# Reading the interface between a minibinder and an RNase P protein

The surface covered by this 94-residue helical minibinder was a stretch of β-sheet, with its flanking helices and loops, on the ribonuclease P protein component from Stomatobaculum. It offered hydrophobic and aromatic side chains, bordered by small polar residues and positive charges.

Target sequence: MRRFPSIKDNCEFRQIYESGGTRADRNLVLYLCFRPAGDSRIGISASKKIGNSVVRHRVTRVLREIFRLHRHAFTSPCDLIFVVRKDGAKQDYRTLEASFLKLCRAQGILEEARC

Starting binder: GLERELEEAAKAILESKKSAREKLREAYKLAKVVRALGDERLMRAFKRDVVRQAFEAGLSPKMALVFAMVVSAVRVDPNITEDDVERMYEFGQQ

Structure prediction before any mutation:
């Protein structure tokens, strides 16, 4: 008989996943989970259907750089998971940055002072 | 009532013998139905039920997260496609 993993061990993860939120635009889907402590982290899903390995590597690099440059402005530690949509794979840096910031602001994790 | 029926459906999905991919696809389809009802309380309750059932079924925290991602995505964007769901499933397999 398999026991469900201890509620105590999983309680923190369960609350995070249940409270996490999603925002999307034509370029990206963002799922955000707040972390109880630690540094924010980014995960990126760039399917083979959005482009070849060069396209996928590029969009992943761009999103990681945008994260690196803006993470200091996050109001809370969080895990950000981006799913790259087909339209997003083709966008330039500035367009992807605009999407990144818009979706993050919609989730309430960025301060407005960074114009 | 309807909330109880949705809870039972979430349980049935997660307790089935189907693959995680198939379970996720079923959760996606039901989330679209729930969204069509237009009641945010039902959608939030359904997300909570699916996540709880994923943990009770012994799925990894990462795979339980994928179920949360799919339901939340359907909640905010009615045009989320099965291709989007497959990409989220692939994230869970990394």
């Amino acid at each position: 008989m398999r026991r469900f993993p201890s509620i105590k061990d999983n309680c923190e993860f369960r609350q995070i996943y249940e409270s996490g939120g999603t925002r999307a635009d034509r370029n990206l889907v963002l799922y955000l989970c707040f972390r109880p402590a630690g540094d924010s982290r980014i995960g990126i899903s760039a399917s083979k259907k959005i482009g070849n390995s060069v396209v996928r590597h590029r969009v992943t690099r761009v999103l990681r750089e945008i994260f690196r440059l803006h993470r200091h402005a996050f109001t809370s530690p969080c895990d950000l998971i981006f799913v790259v949509r087909k339209d997003g794979a083709k966008q330039d840096y500035r367009t992807l940055e605009a999407s990144f910031l818009k979706l993050c602001r919609a989730q309430g994790i960025l301060e407005e002072a960074r114009c | 009532g309807l909330e109880r029926e949705l809870e039972e459906a979430a349980k049935a999905i997660l307790e089935s013998k189907k693959s995680a991919r198939e379970k996720l696809r079923e959760a996606y389809k039901l989330a679209k139905v729930v969204r069509a009802l237009g009641d945010e309380r039902l959608m939030r309750a359904f997300k909570r039920d699916v996540v709880r059932q994923a943990f009770e079924a012994g799925l990894s925290p990462k795979m339980a997260l994928v179920f949360a991602m799919v339901v939340s995505a359907v909640r905010v964007d009615p045009n989320i496609t099965e291709d989007d769901v497959e990409r989220m499933y692939e994230f869970g397999q990394q």

At the outset, binder helix 3 lay against the target helix carrying Phe13 and Tyr17. Helix 4 crossed the target's Thr22, Tyr31 and Ile81, while helix 5 reached its Val29, Ser45 and Arg85.

Each binder mutant was compared with the parent sequence, meaning the best design up to that point. All structures and effects on binding described here came from calculation rather than experiment.

## Helix 4 beside the target's tyrosines

P61A+A68N underperformed the parent sequence in silico. Binder Pro61 had rested against target Tyr17 and hydrogen-bonded to it through the backbone, while binder Ala68 had only grazed target Tyr17 and Tyr31. The mutant could not be placed reliably on the target, so its contacts were unknown, and the pair alone could not show which mutation was responsible.

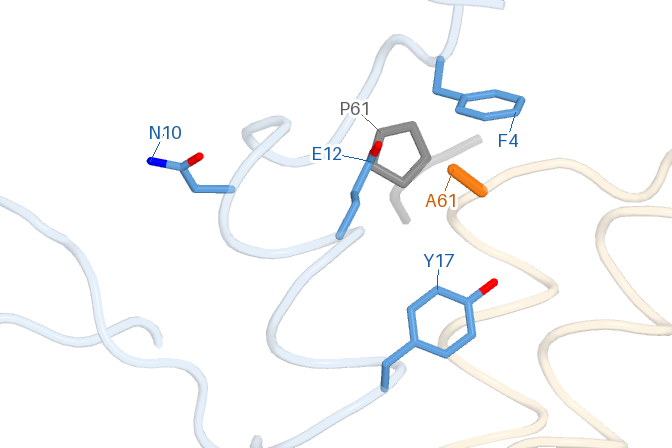
The P61A site with target Phe4, Asn10, Glu12 and Tyr17, showing the old side chain in gray, the new one in orange and target residues in blue. The close-ups each come from a single predicted structure, whose polar contacts are dashed; a bond that most other predictions lack is treated as absent in the text.

A68N alone was also predicted to be harmful, and again no dependable binding mode emerged. Asparagine is larger than alanine and needs hydrogen-bond partners, so it may have fitted poorly beside the two target tyrosines in this parent sequence.

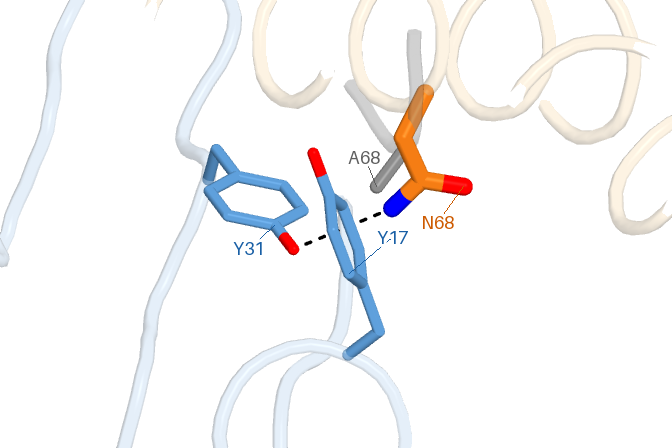
The A68N site with target Tyr17 and Tyr31.

## The flanking helices, 3 and 5

Q53A+R87G outperformed the starting design by a wide margin in silico and became the parent sequence. Binder position 53 had no consistent target contact before or after. At position 87, glycine gave up the arginine's contact with target Ser47 but kept the backbone hydrogen bond to target Ser45. Nearby, binder Asn79 gained a backbone hydrogen bond to target Arg85, binder Asp84 settled against that same arginine, and binder Asp83 met target Lys49. Binder Arg52 lost touch with target Arg14.

Removing a long, positive side chain plausibly let helix 5 sit more comfortably against a basic surface, although neither mutation was tested alone.

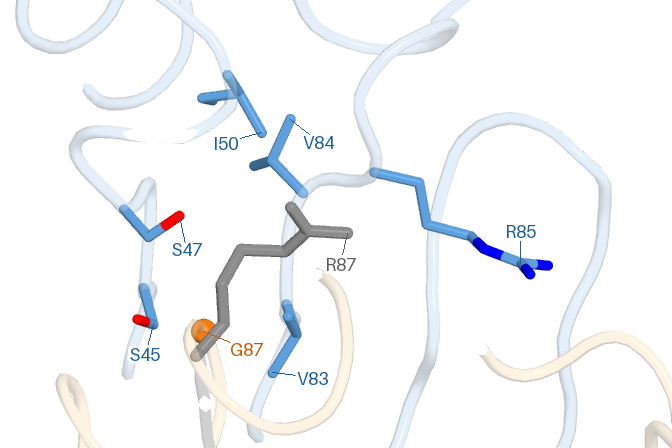
The R87G site with target Ser45, Ser47, Ile50, Val83, Val84 and Arg85.

F55A+V70L was predicted to be harmless, but offered no gain and was not kept. Trimming binder Phe55 removed its contact with target Arg14, and position 70 engaged the target with neither side chain. Binder Met69 picked up target Val83, and binder Ser72 hydrogen-bonded to the backbone of target Thr22, which may have offset the loss.

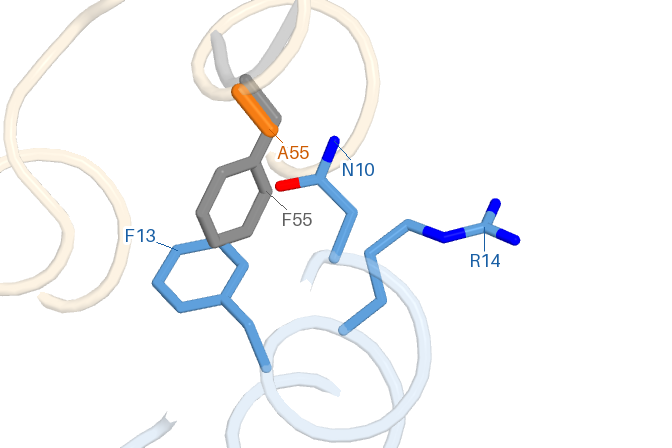
The F55A site with target Asn10, Phe13 and Arg14.

## Across the sheet and its neighboring loop

The calculation strongly disfavored A73L. Binder Ala73 had only brushed target Thr22 and Val29, and leucine pressed against both. Although binder Asp83 gained a salt bridge to target Lys49, binder Phe91 and Gln94 lost hydrogen bonds to target Ser45 and Ile44, and binder Asp84 no longer nestled against target Arg85. The extra bulk probably acted as a wedge, disturbing helix 5.

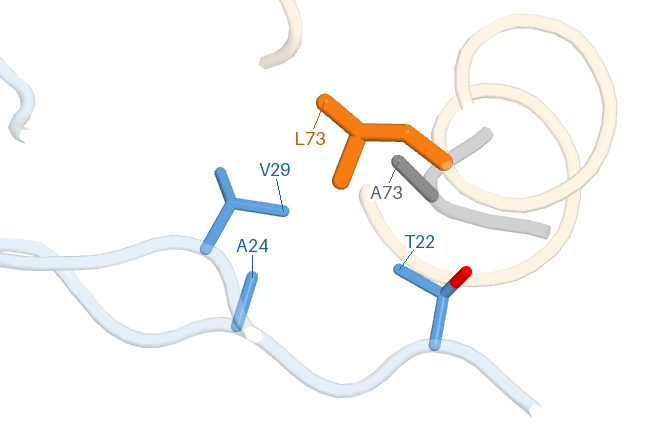
The A73L site with target Thr22, Ala24 and Val29.

E90R came out about neutral in silico and was left behind. Both side chains touched target Ser47, and a hydrogen bond to the target backbone moved from Lys48 to Ala46. The arginine also brought its positive charge near target Arg56, with no evident net cost.

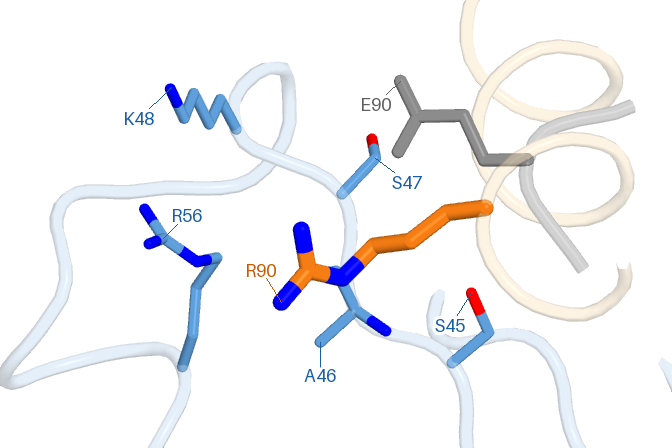
The E90R site with target Ser45, Ala46, Ser47, Lys48 and Arg56.

M69R was predicted to be very harmful. Binder Met69 had lain across target Tyr31 and Ile81, and with arginine there was no credible model of the complex. Both side chains are long and flexible, so the likely problem was burying a charge against a largely nonpolar patch.

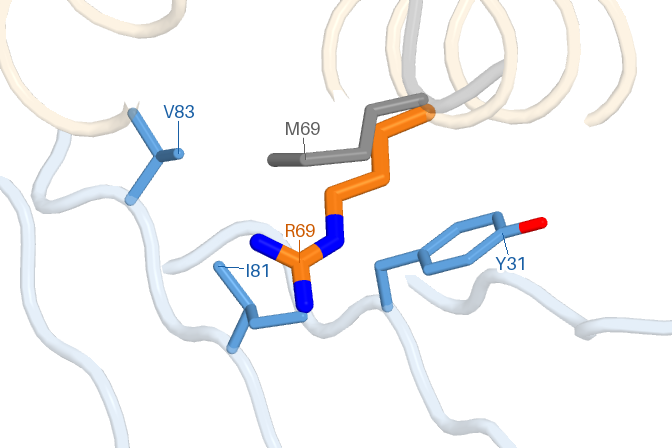
The M69R mutant laid onto the earlier design's pose, with target Tyr31, Ile81 and Val83.

A73W+V76H underperformed badly in silico. The tryptophan reached target Thr22, Val29, Val83 and Arg85, whereas the histidine traded valine's contact with target Thr22 for a glancing approach to Thr22 and Arg23. Binder Phe91 lost its hold on target Gly43 and Ser45, binder Asp84 lost packing against target Arg85, and binder Arg52 moved against the like-charged target Arg14. The resemblance to A73L suggested crowding at position 73, though the histidine may have contributed.

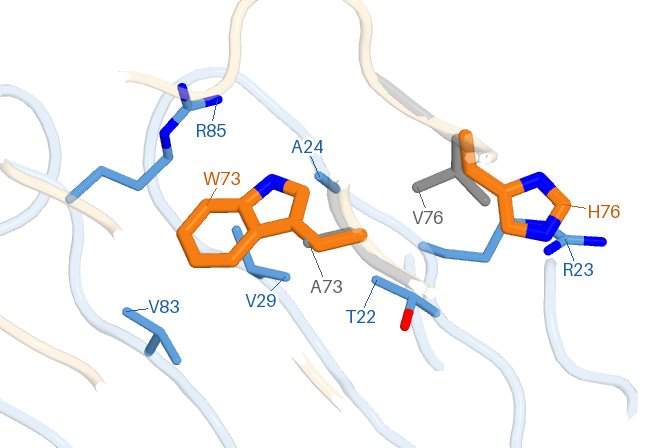
The A73W+V76H sites with target Thr22, Arg23, Ala24, Val29, Val83 and Arg85.

## Where the target's helix meets its sheet

A68N, now on the background of Q53A+R87G, was favored by the calculation and joined the parent sequence. Where alanine had scarcely reached the target, asparagine hydrogen-bonded to target Tyr31 and to the backbone of target Ile16, also leaning on that isoleucine. The binder shifted, bringing its Arg48, Val51 and Phe55 onto target Tyr17, Phe13 and Ile16, respectively. In exchange, binder Lys47 lost hydrogen bonds to target Gly20 and Tyr31, and binder Leu65 left target Tyr17.

The same mutation had been disfavored in the starting design. Presumably the intervening pair allowed a pose in which the amide could find partners.

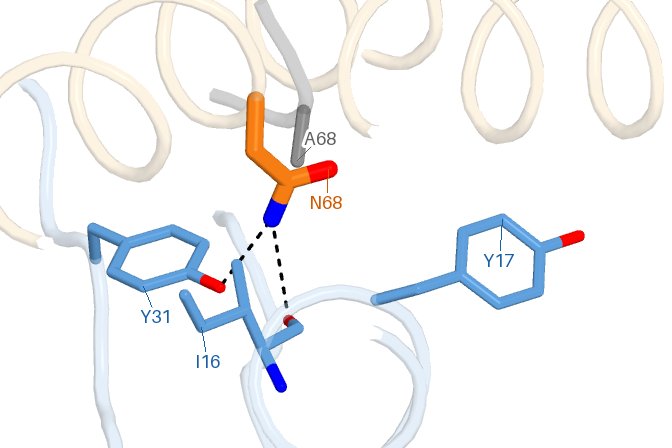
The A68N site with target Ile16, Tyr17 and Tyr31.

## Helices 4 and 5 over the strands

F91M underperformed the new parent sequence in silico. Methionine kept the phenylalanine's contact with target Ile81 and added target Ser45. Across the interface, however, binder Phe55 and Asn68 both let go of target Ile16. The rigid ring may have helped hold the whole binder in position.

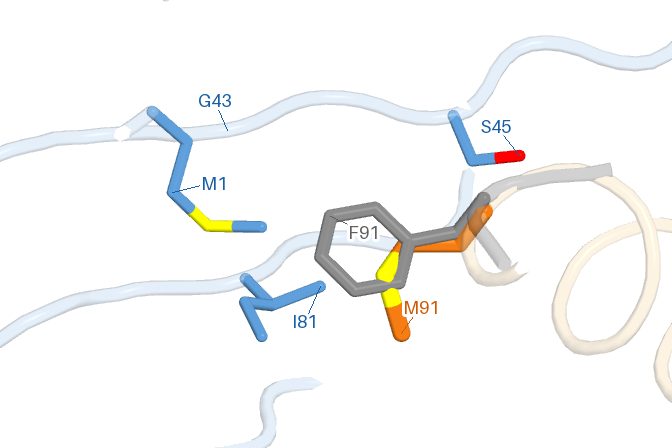
The F91M site with target Met1, Gly43, Ser45 and Ile81.

For I80F+D84G, the prediction was severe harm. Binder Ile80 had sat at the fringe of target Val29 and Arg85, and binder Asp84 had formed a salt bridge with that arginine. No trustworthy pose remained. The lost charge pair, a helix loosened by glycine or the bulkier loop residue could each have been responsible.

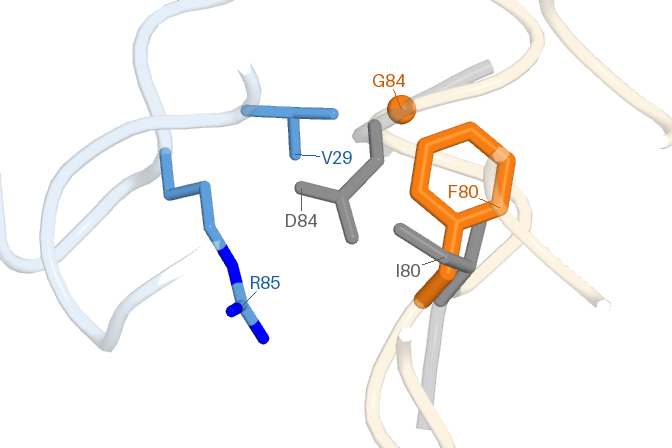
The I80F+D84G sites with target Val29 and Arg85.

F91R was heavily disfavored by the calculation. Like methionine, arginine touched target Ser45 and Ile81. Binder Met69 gained a backbone hydrogen bond to target Tyr31, but binder Leu65 and Asn68 lost their contacts with that tyrosine, and binder Met88 came off target Val29. Losing the ring again seemed to unsettle distant contacts, and a charge beside target Ile81 probably added to the cost.

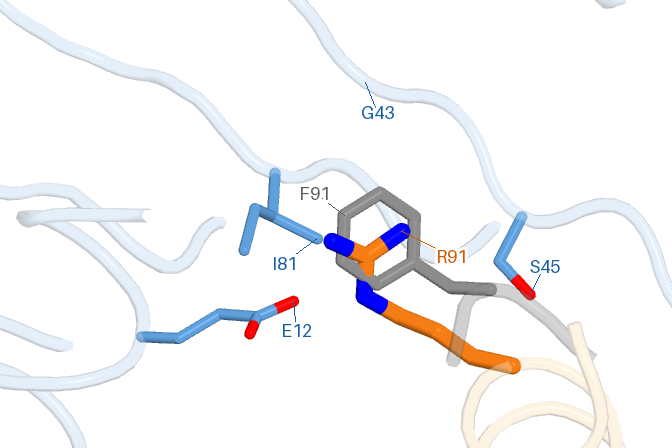
The F91R site with target Glu12, Gly43, Ser45 and Ile81.

S72I fell far below the parent sequence in silico. Serine and isoleucine both lay against target Thr22, so the local contacts did not explain the drop. Binder Arg48 and Phe55 lost target Tyr17 and Ile16, respectively, hinting that the bulkier, branched side chain displaced helix 3.

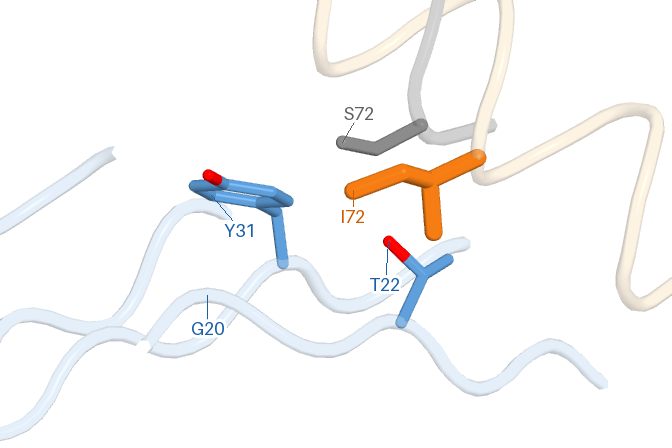
The S72I site with target Gly20, Thr22 and Tyr31.

E56M+G87H was predicted to be very harmful. Methionine gave binder position 56 a new contact with target Pro5, and histidine touched and hydrogen-bonded to target Ser45, where glycine had used only its backbone. Meanwhile, binder Asp83 and Glu86 parted from target Lys49, and binder Asn68 lost packing against target Ile16. This fitted the idea that position 87 needed to stay small, without isolating it.

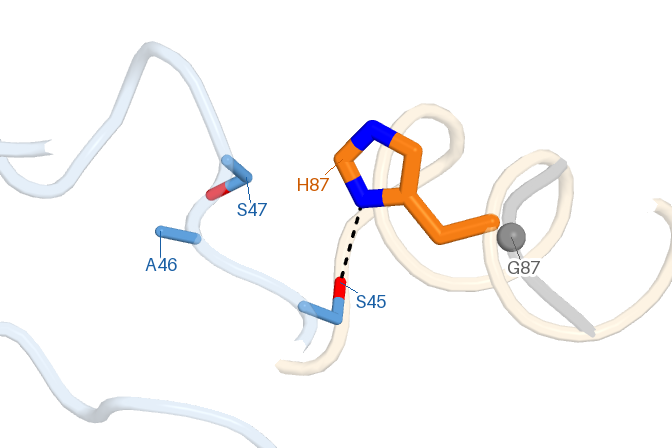
The G87H site, with the old binder laid onto the new pose, beside target Ser45, Ala46 and Ser47.

The calculation also strongly disfavored E56R+M88E, and found no convincing placement for it. Binder Glu56 had lacked a regular target partner, whereas binder Met88 had covered target Val29. A carboxylate facing that valine was the more obvious suspect, though the two mutations were not separated.

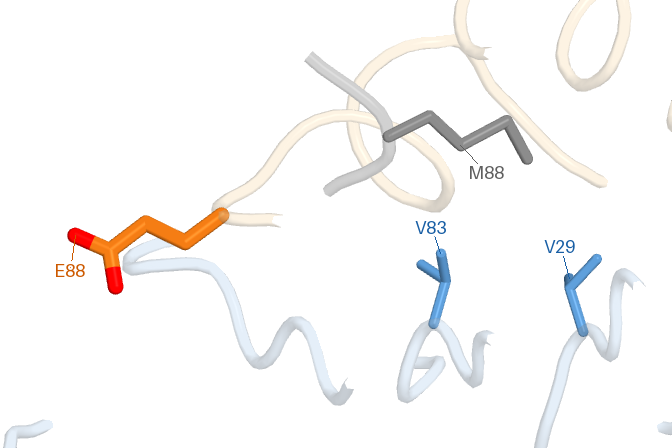
The M88E site, with the mutant laid onto the earlier design's pose, beside target Val29 and Val83.

A73G underperformed sharply in silico, leaving the binding mode uncertain. Alanine's light touch on target Thr22 and Val29 hardly accounted for so large an effect. Glycine may have destabilized helix 4 or left a cavity at a site that had also resisted larger residues.

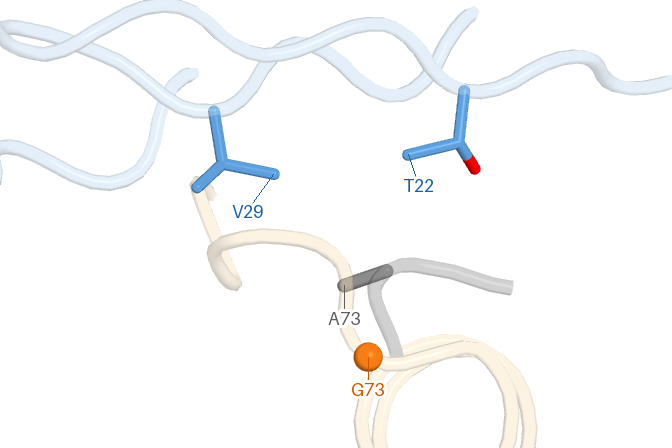
The A73G mutant laid onto the earlier design's pose, with target Thr22 and Val29.

## The interface as a whole

The best design carried Q53A+A68N+R87G. It far outperformed the start in silico, and its interface was predicted with confidence.

Final binder: GLERELEEAAKAILESKKSAREKLREAYKLAKVVRALGDERLMRAFKRDVVRAAFEAGLSPKMALVFNMVVSAVRVDPNITEDDVEGMYEFGQQ

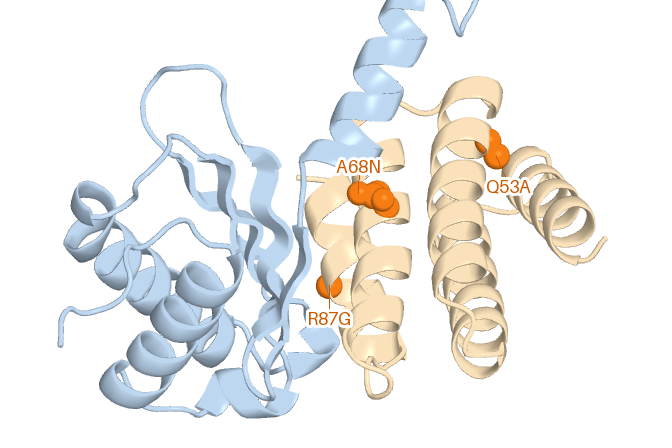
The final complex, with the target in pale blue, the binder in pale orange and the side chains changed by Q53A+A68N+R87G as orange spheres.

The predictions favored a nonpolar center on the binder: Met69 over target Tyr31 and Ile81, aromatic Phe91 on target Ile81, and probably Met88 on target Val29. Around it, the best design kept acidic Asp77 and Asp84 beside target Arg85. Small binder residues were preferred close to the sheet, namely Ser72, Ala73 (but not glycine there) and, on evidence from paired mutations, Gly87. Binder Asn68, bridging target Ile16 and Tyr31, was favored only once Q53A+R87G was present.

Binder positions 55, 70 and 90 tolerated the substitutions tried before the pose shifted. What the predictions discouraged was charge in the nonpolar center and extra bulk against the sheet, even when that bulk made new local contacts.